# Side-chain changes in an antibody Fv against an ester cyclase

The target was an ester cyclase from Pseudomonadota: MSPNLADLYSDYIACLNAQDWENLGHFVHPDVVHNAKPLGLHGYRSMLEADYRAIPDLRFAIEFLVIDPPKLAARLAFNCTPVGEFLGLAVNGTRISFAENVFYAFEDGRIREVWSVIDKVAIEAQLRSA

The starting Fv (H: heavy, L: light, each numbered sequentially) was: VH: QVQLVQSGAEVKKPGASVKVSCKASGYTFRSYYMNWMRQAPGQGLEWMGWINPPNGIPTYADKFQGRVTFTLDTSISTAYMELSRLRSDDTAVYYCARDYEIVELFTYIIDIWGQGTLVTVSS VL: DVVMTQSPLSLPVTLGQPASISCRSSQSLLLANGLNYLHWYLQKPGQSPQLLIYLASNRASGVPDRFSGSGSGTDFTLKISRVEAEDVGVYYCMQDIKLPNTFGQGTKLEIK

The predicted pose of the binder on its target:
């Protein structure tokens, strides 16, 4: 029997936090589309690797999930220190706390499409008050 | 049980390089970031940077740019710090220290330090 | 860089009496998540530093409850309700809200 989406998603997040790119394909479909861009598995991995280069202390934390299979929505929490630019903002080693709200569509137990929005306005506000 | 054991004291001439090792035990090495600090004799603590074990990507404090290199050998749970073009004011005790995750707070803190490695730079 | 300023730098204390150490930062250490990124370390004579208080007010594992931390934003205090001989050493505050991480100058606690 397939595990439920909550367990699959938790394992996916653990995979991201371990930077276990060799096993990313267990969770992400070969033809994955991210924000209307057909990245495929290799492009998806490259995006994640670039994220870790920009944010060495990156960690994905699940704040909560809303699940309606084959769809899942997550609110992800971040507490991290981008070393240079992030989302076109000069963060330059300032710790920031922000959310990502993301919707997923699964196919055959793997992430097939991703719609992601990062709360850039909250980041901008933190940089102004620093 | 958690332990960071550093290599022994070093004496170096100005202009030389030094490489300090930090061997971890009692925890999953790749799961936690490794920091490097130093403390000149009779002085306070200074953060030099950190390195991310899964990908080996370091972040250096600007003061040490171009002179310090952090590396890892994950197969033996060991972190390395190399400081080049040594000056007399690089005389210090050098420490490695891990970042420990406080899961319920979604953050890391520096909790466990190595015993320190004295590096003396003299003519 | 964020400048961390401790006072006093030297703190002679009679055994059994309270002690208080101040740490001030040149910018707020309060993050939008409501947490203050200020930590306290104790370096006992001849030893490496050890974590004492994290995120301003949380005692690290094994730290006696006579130690407490308080404060927010730019002003922080470490208190020892009754100083014991084993508390001798140098106390450092440290911030990790902005790279590079920076430490205060240290407060040397001694028994009178």
């Amino acid at each position: 029997m397939s595990p439920n989406l909550a367990d699959l998603y938790s394992d996916y997040i653990a995979c991201l936090n371990a930077q276990d790119w060799e096993n990313l394909g267990h969770f992400v479909h070969p033809d994955v589309v991210h924000n209307a861009k057909p990245l495929g598995l290799h492009g998806y991995r490259s995006m994640l690797e670039a994220d870790y280069r920009a944010i060495p202390d990156l960690r994905f934390a699940i704040e909560f999930l809303v699940i309606d299979p084959p769809k899942l929505a997550a609110r992800l929490a971040f507490n991290c220190t981008p070393v240079g630019e992030f989302l076109g903002l000069a963060v330059n080693g300032t710790r920031i706390s922000f959310a990502e709200n993301v919707f997923y569509a699964f196919e055959d137990g793997r992430i097939r499409e991703v719609w992601s929005v990062i709360d850039k306005v909250a980041i901008e506000a933190q940089l102004r008050s620093a | 049980q958690v332990q960071l054991v550093q290599s022994g004291a070093e004496v170096k001439k100005p202009g030389a390089s030094v490489k300090v090792s930090c061997k971890a035990s009692g925890y999953t090495f790749r799961s936690y970031y490794m920091n490097w600090m130093r403390q000149a004799p009779g002085q306070g603590l200074e953060w030099m940077g950190w390195i991310n074990p899964p990908n080996g990507i370091p972040t250096y404090a600007d003061k040490f740019q171009g002179r310090v290199t952090f590396t890892l050998d994950t197969s033996i749970s060991t972190a390395y710090m190399e400081l080049s073009r040594l000056r007399s004011d690089d005389t210090a005790v050098y420490y490695c220290a891990r970042d420990y995750e406080i899961v319920e707070l979604f953050t890391y803190i520096i909790d466990i330090w190595g015993q320190g490695t004295l590096v003396t730079v003299s003519s | 860089d964020v400048v961390m300023t401790q006072s006093p730098l030297s703190l002679p204390v009679t055994l059994g009496q309270p002690a208080s150490i101040s740490c001030r930062s040149s910018q707020s250490l309060l993050l939008a998540n409501g947490l203050n990124y200020l930590h306290w370390y104790l370096q006992k004579p001849g030893q490496s530093p050890q974590l004492l208080i994290y995120l301003a007010s949380n005692r690290a594992s094994g730290v006696p409850d006579r130690f407490s931390g308080s404060g927010s934003g730019t002003d922080f205090t470490l208190k020892i309700s009754r100083v014991e001989a084993e508390d001798v050493g140098v106390y450092y505050c440290m911030q990790d809200i902005k790279l590079p991480n920076t430490f205060g100058q240290g407060t040397k606690l001694e028994i009178k």

Every effect on binding here was computed from a predicted structure of the interface, and neither structures nor outcomes were measured.

## The CDR-L3 contacts

The first mutant changed L:isoleucine 97 to tyrosine and L:lysine 98 to histidine, and was predicted to bind less avidly than its parent, the starting Fv. L:Ile97 had shared a backbone hydrogen bond with target Arg95, while L:Lys98 had hydrogen-bonded to target Asn92 and Thr94. The mutant could not be placed reliably, so the fate of those contacts was unknown.

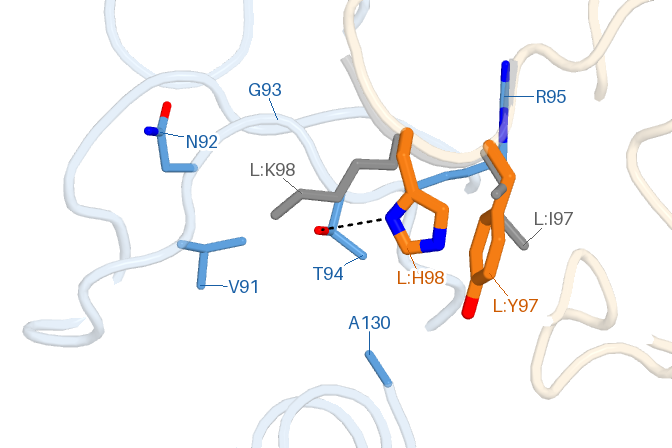
L:Ile97 to tyrosine and L:Lys98 to histidine near target Asn92, Thr94 and Arg95, with old side chains gray, new ones orange and target residues blue. In every panel, a dashed line is a polar contact in that particular model; the description keeps to bonds found in a majority of the models.

Changing H:serine 31 to proline and L:leucine 99 to isoleucine gave a compromised binder in the prediction. The proline only grazed target Asn17 and Arg59. L:Ile99 kept the leucine's contacts with target Thr81 and Gly93, although L:Lys98 stopped packing against target Thr94. These small shifts did not clearly explain the loss.

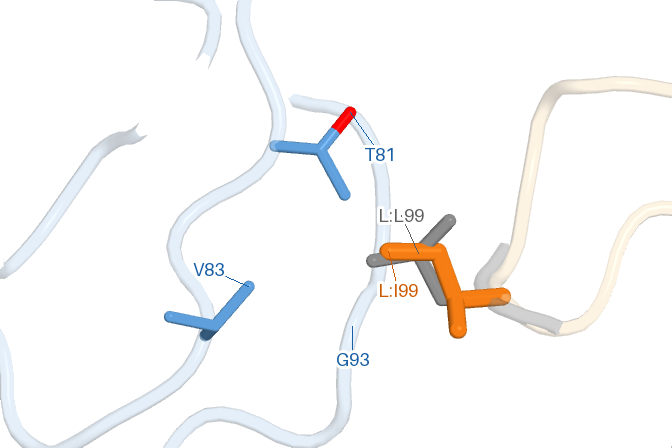
L:Leu99 to isoleucine beside target Thr81, Val83 and Gly93.

## The heavy-chain loops and their light-chain neighbors

With H:arginine 30 to threonine, H:isoleucine 57 to valine and H:phenylalanine 106 to asparagine, the modelled Fv seemed to bind less strongly than the parent. H:Arg30 had hydrogen-bonded to the backbone of target Ala18, H:Ile57 had rested on target Arg53, and H:Phe106 had covered target Ala61 and Ala77. No trustworthy pose emerged, and no single change could be blamed.

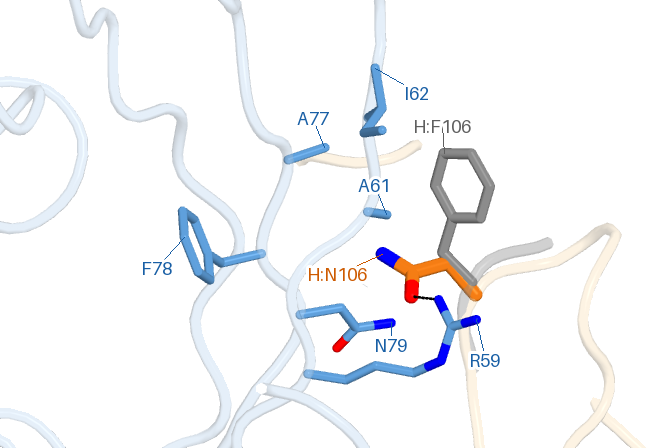
H:Phe106 to asparagine near target Ala61, Ala77 and Asn79.

Swapping H:arginine 30 to asparagine and H:isoleucine 57 to leucine was expected to leave a weaker binder. Asparagine may have been too short to reach target Ala18, or leucine's different branching may have fitted target Arg53 poorly. The mutant's placement was too uncertain to check either idea.

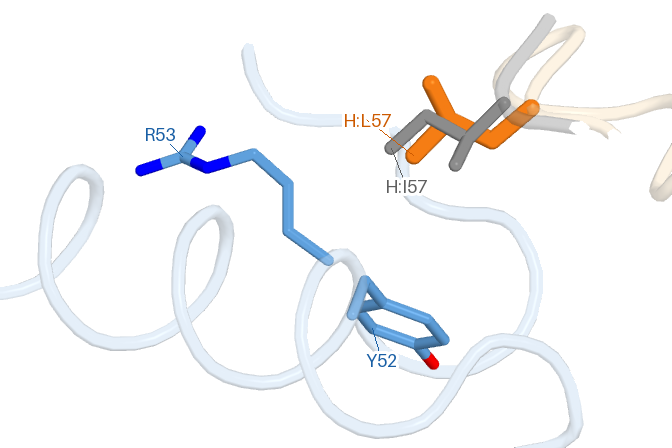
H:Ile57 to leucine beside target Tyr52 and Arg53.

Once the Fv acquired H:tyrosine 32 to serine, H:tyrosine 33 to methionine and L:alanine 32 to valine, the predicted complex was far more stable. H:Met33 still lay against target Pro56, but gave up the tyrosine's hydrogen bond there and its packing with target Asp57. H:Ser32 made no lasting contact, and L:Val32 stayed on target Gln126.

Elsewhere, H:Asn52 gained a hydrogen bond to target Gln19, and H:Tyr108 engaged target Arg95. A flexible methionine may have let nearby loops settle, though the gain belonged to the changes as a set. This mutant became the parent.

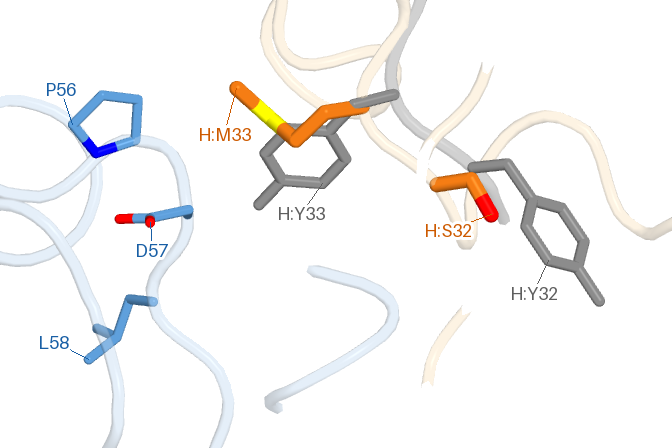
H:Tyr32 to serine and H:Tyr33 to methionine with target Pro56, Asp57 and Leu58.

The mutant with L:isoleucine 97 to arginine and L:leucine 99 to tryptophan was predicted to bind far less avidly than this parent. Both backbone hydrogen bonds survived, and the tryptophan additionally reached target Pro56 and Val83, but H:Tyr108 lost its hold on target Arg95. Extra bulk, or positive charge near that arginine, may have outweighed the added contact.

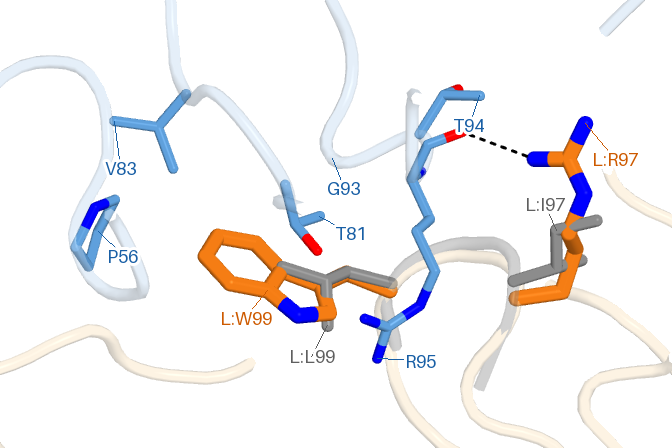
L:Ile97 to arginine and L:Leu99 to tryptophan among target Pro56, Thr81, Val83 and Arg95.

## CDR-H3 and target Arg59

Changing H:tyrosine 108 to glutamate produced a binder computed to be equivalent to the parent. The tyrosine's hydrogen bonds and packing with target Asp57 and Arg95 gave way to a salt bridge with target Arg59. The trade appeared even, and the tyrosine stayed.

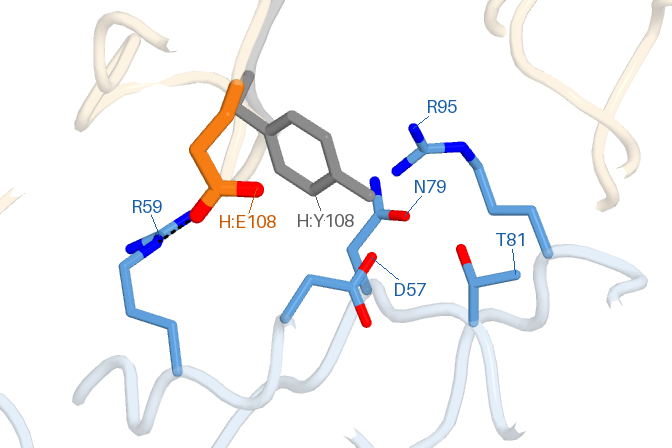
H:Tyr108 to glutamate near target Asp57, Arg59 and Arg95.

With H:phenylalanine 106 to asparagine alone, the modelled Fv seemed to bind more strongly. The ring's packing against target Ala61 and Ala77 was replaced by a hydrogen bond to target Arg59, while the backbone bond to target Asn79 persisted. A small amide apparently suited this partly polar surface, something the earlier triple mutant had not revealed. The change was carried forward.

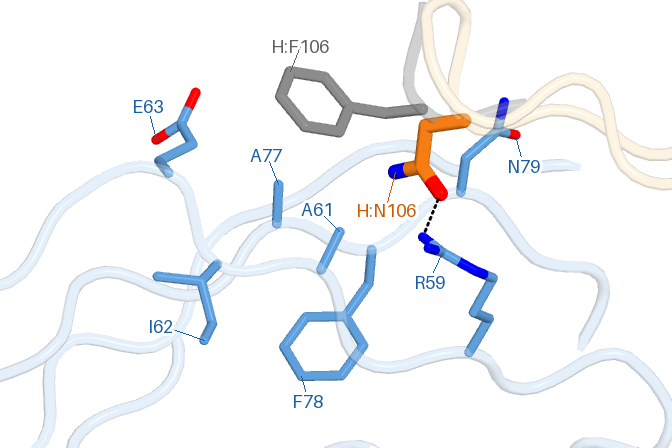
H:Phe106 to asparagine with target Arg59, Ala61, Ala77 and Asn79.

## Around target Gln126 and Gln19

Swapping L:valine 32 back to alanine was expected to leave an about equally good binder. Either side chain rested against target Gln126, suggesting that valine's extra methyl groups added little and that its heavy-chain companions had mattered more in the earlier gain. The parent kept valine.

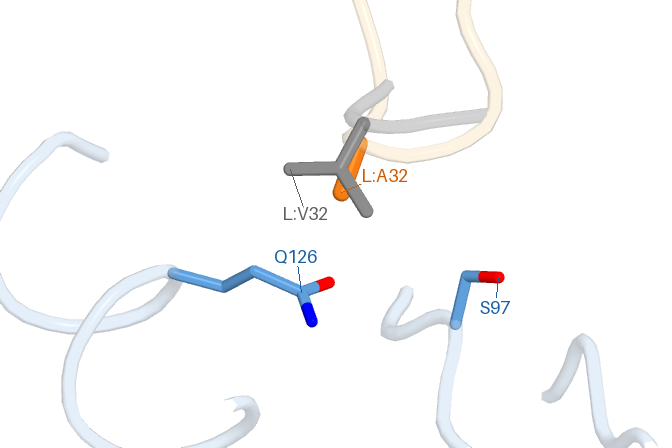
L:Val32 to alanine near target Ser97 and Gln126.

When the Fv acquired H:proline 54 to alanine and H:tyrosine 108 to glutamine, the predicted complex became more stable. H:Ala54 retained the contact with target Gln19, and H:Asn55 now packed there too. H:Gln108 merely brushed target Asp57, Arg59 and Arg95, whereas the tyrosine had leaned on Arg59. Removing proline's backbone constraint may have eased CDR-H2 into place. This mutant became the parent.

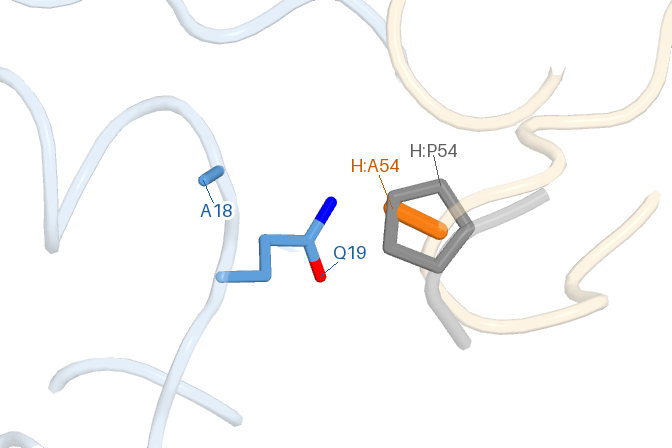
H:Pro54 to alanine beside target Ala18 and Gln19.

The mutant with H:asparagine 52 to serine and L:tyrosine 37 to alanine was predicted to bind less avidly. Serine lost the hydrogen bond to the backbone of target Pro56, and alanine lost the tyrosine's contacts with target Asn79 and Arg95. H:Thr107 and L:Leu31 also shed contacts. New hydrogen bonds elsewhere apparently could not make up for the shortened side chains.

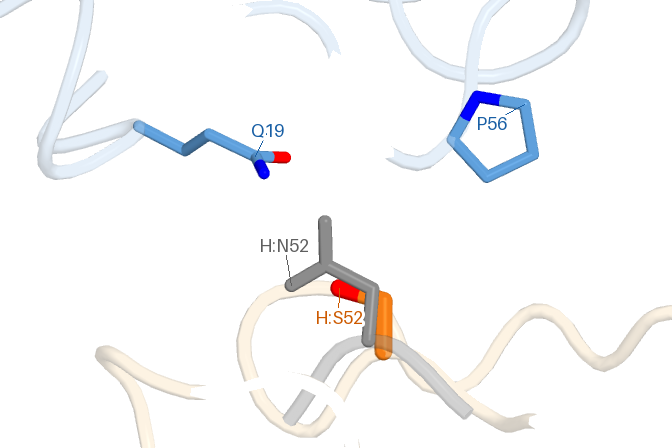
H:Asn52 to serine near target Gln19 and Pro56.

Returning H:glutamine 108 to tyrosine gave a binder computed to match the parent, so glutamine stayed. The ring packed against target Arg59 again without evident benefit. This pointed to H:Ala54 as the likelier source of the gain it had shared with H:Gln108.

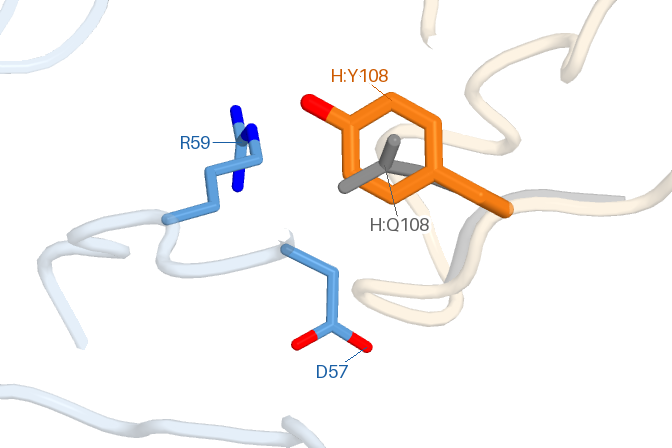
H:Gln108 to tyrosine beside target Asp57 and Arg59.

With H:alanine 54 to lysine, H:glutamine 108 to tyrosine and L:valine 32 to alanine, the modelled Fv seemed to bind less strongly. Lysine touched target Ala18 as well as Gln19, tyrosine met target Arg59, and alanine remained on target Gln126. Each reversion had been neutral alone, making lysine the main suspect, although the contacts showed no obvious penalty.

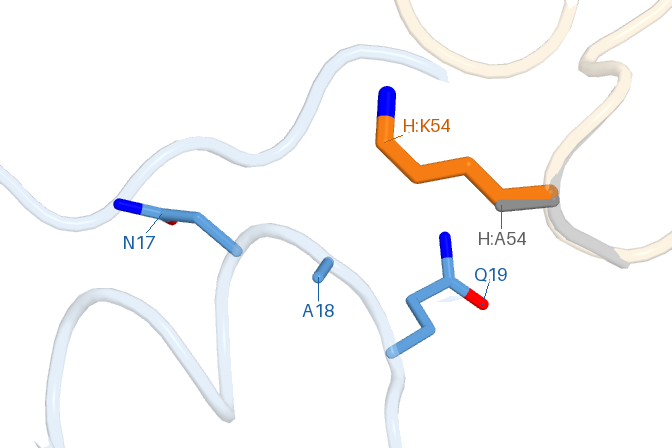
H:Ala54 to lysine near target Asn17, Ala18 and Gln19.

## Around target Arg59 and Asn79

Swapping H:glutamate 101 to glycine and H:asparagine 106 to leucine was expected to leave a weaker binder. Glycine removed a salt bridge to target Arg59. In this parent H:Asn106 had hydrogen-bonded to the backbone of target Ala77, and leucine replaced that bond with nonpolar packing. H:Thr107 also lost its bond to target Asn79. Either change could have been costly.

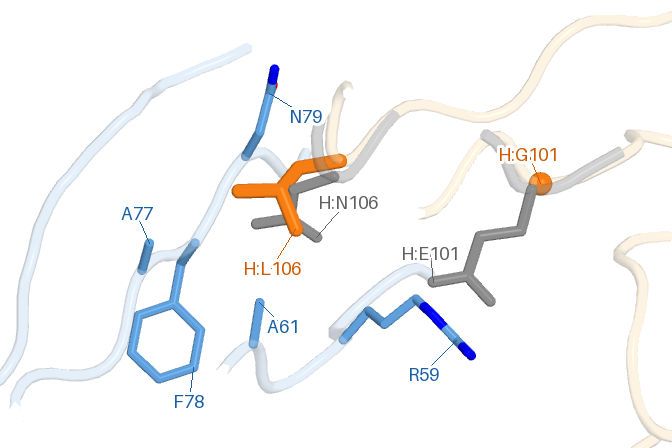
H:Glu101 to glycine and H:Asn106 to leucine with target Arg59, Ala61, Ala77 and Asn79.

With H:serine 31 changed to alanine, the predicted complex was about as stable as before. The serine's backbone hydrogen bond to target Arg59 disappeared, which suggested that it had contributed little. The change was not kept.

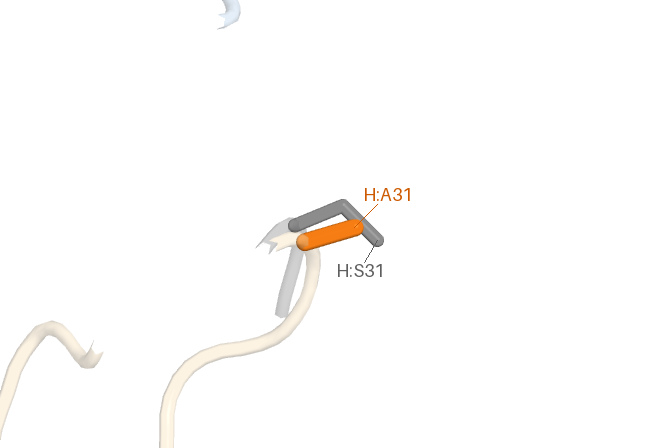
H:Ser31 to alanine, with no target residue close enough to draw.

The mutant with H:isoleucine 57 to glutamate and H:asparagine 106 to valine was predicted to bind less avidly than the parent. Glutamate lay against target Arg53 without forming the salt bridge their charges might suggest. Valine packed against target Ala61 and Asn79 but lost the hydrogen bond to Ala77, consistent with a preference for an amide there.

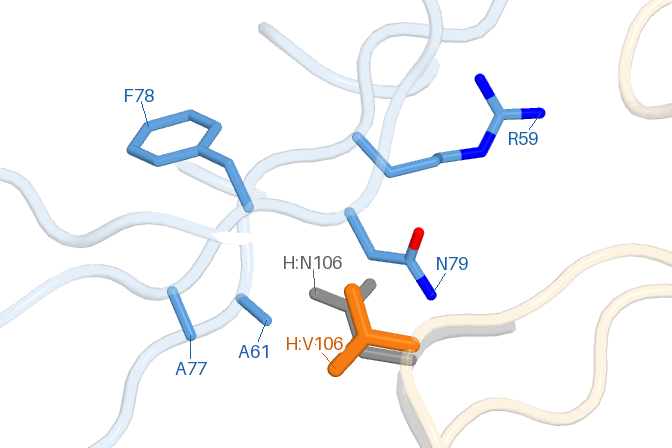
H:Asn106 to valine near target Ala61, Ala77 and Asn79.

Changing L:asparagine 33 to threonine gave a severely compromised binder in the prediction. Asparagine had only skimmed target Asn79 and Ser97. Threonine skimmed just Ser97, and L:Lys98 slipped off target Thr94. These contacts did not account for so large a drop, though a beta-branched residue may have disturbed the shape of CDR-L1.

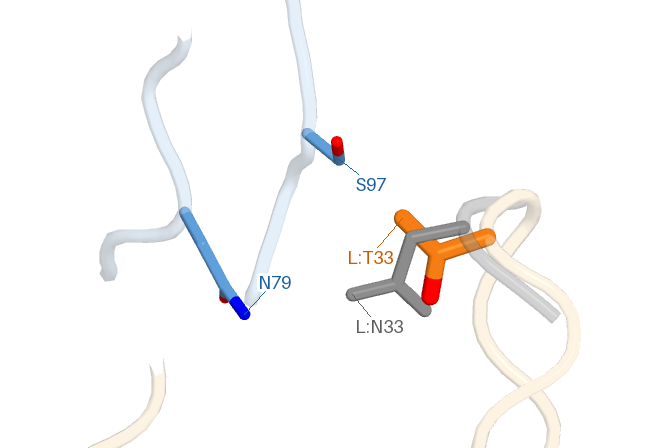
L:Asn33 to threonine beside target Asn79 and Ser97.

## The interface as a whole

The best design carried H:Ser32, H:Met33, H:Ala54, H:Asn106, H:Gln108 and L:Val32, and was predicted to bind far better than the start: VH: QVQLVQSGAEVKKPGASVKVSCKASGYTFRSSMMNWMRQAPGQGLEWMGWINPANGIPTYADKFQGRVTFTLDTSISTAYMELSRLRSDDTAVYYCARDYEIVELNTQIIDIWGQGTLVTVSS VL: DVVMTQSPLSLPVTLGQPASISCRSSQSLLLVNGLNYLHWYLQKPGQSPQLLIYLASNRASGVPDRFSGSGSGTDFTLKISRVEAEDVGVYYCMQDIKLPNTFGQGTKLEIK

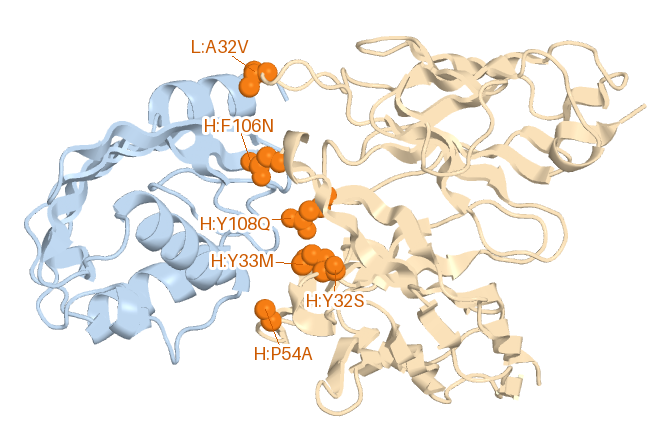
The final complex, with the target pale blue, the binder pale orange and side chains that differ from the start as orange spheres.

The predictions favored a light chain that held the target from Gly93 to Ser97. It did so through backbone bonds from L:Ile97 and L:Leu99, a salt bridge from acidic L:Asp96, and packing from L:Leu31 and aromatic L:Tyr37. On the heavy chain, H:Arg30 bonded to target Ala18, H:Trp50 and H:Asn52 held target Pro56, H:Ile57 lay on target Arg53, and acidic H:Glu101 paired with target Arg59. None of these was changed alone, so their individual importance remained an inference.

The clearest preferences were for asparagine over phenylalanine at H:106 and asparagine over threonine at L:33. Less direct evidence favored a small alanine at H:54 and the pairing of H:Ser32 with H:Met33, while H:31, H:108 and L:32 tolerated the single changes tried. The predictions disfavored combinations that put bulky residues into CDR-L3, lysine at H:54 or aliphatic residues at H:106, along with those that replaced H:Arg30 and H:Ile57 together or trimmed H:Asn52, H:Glu101 or L:Tyr37.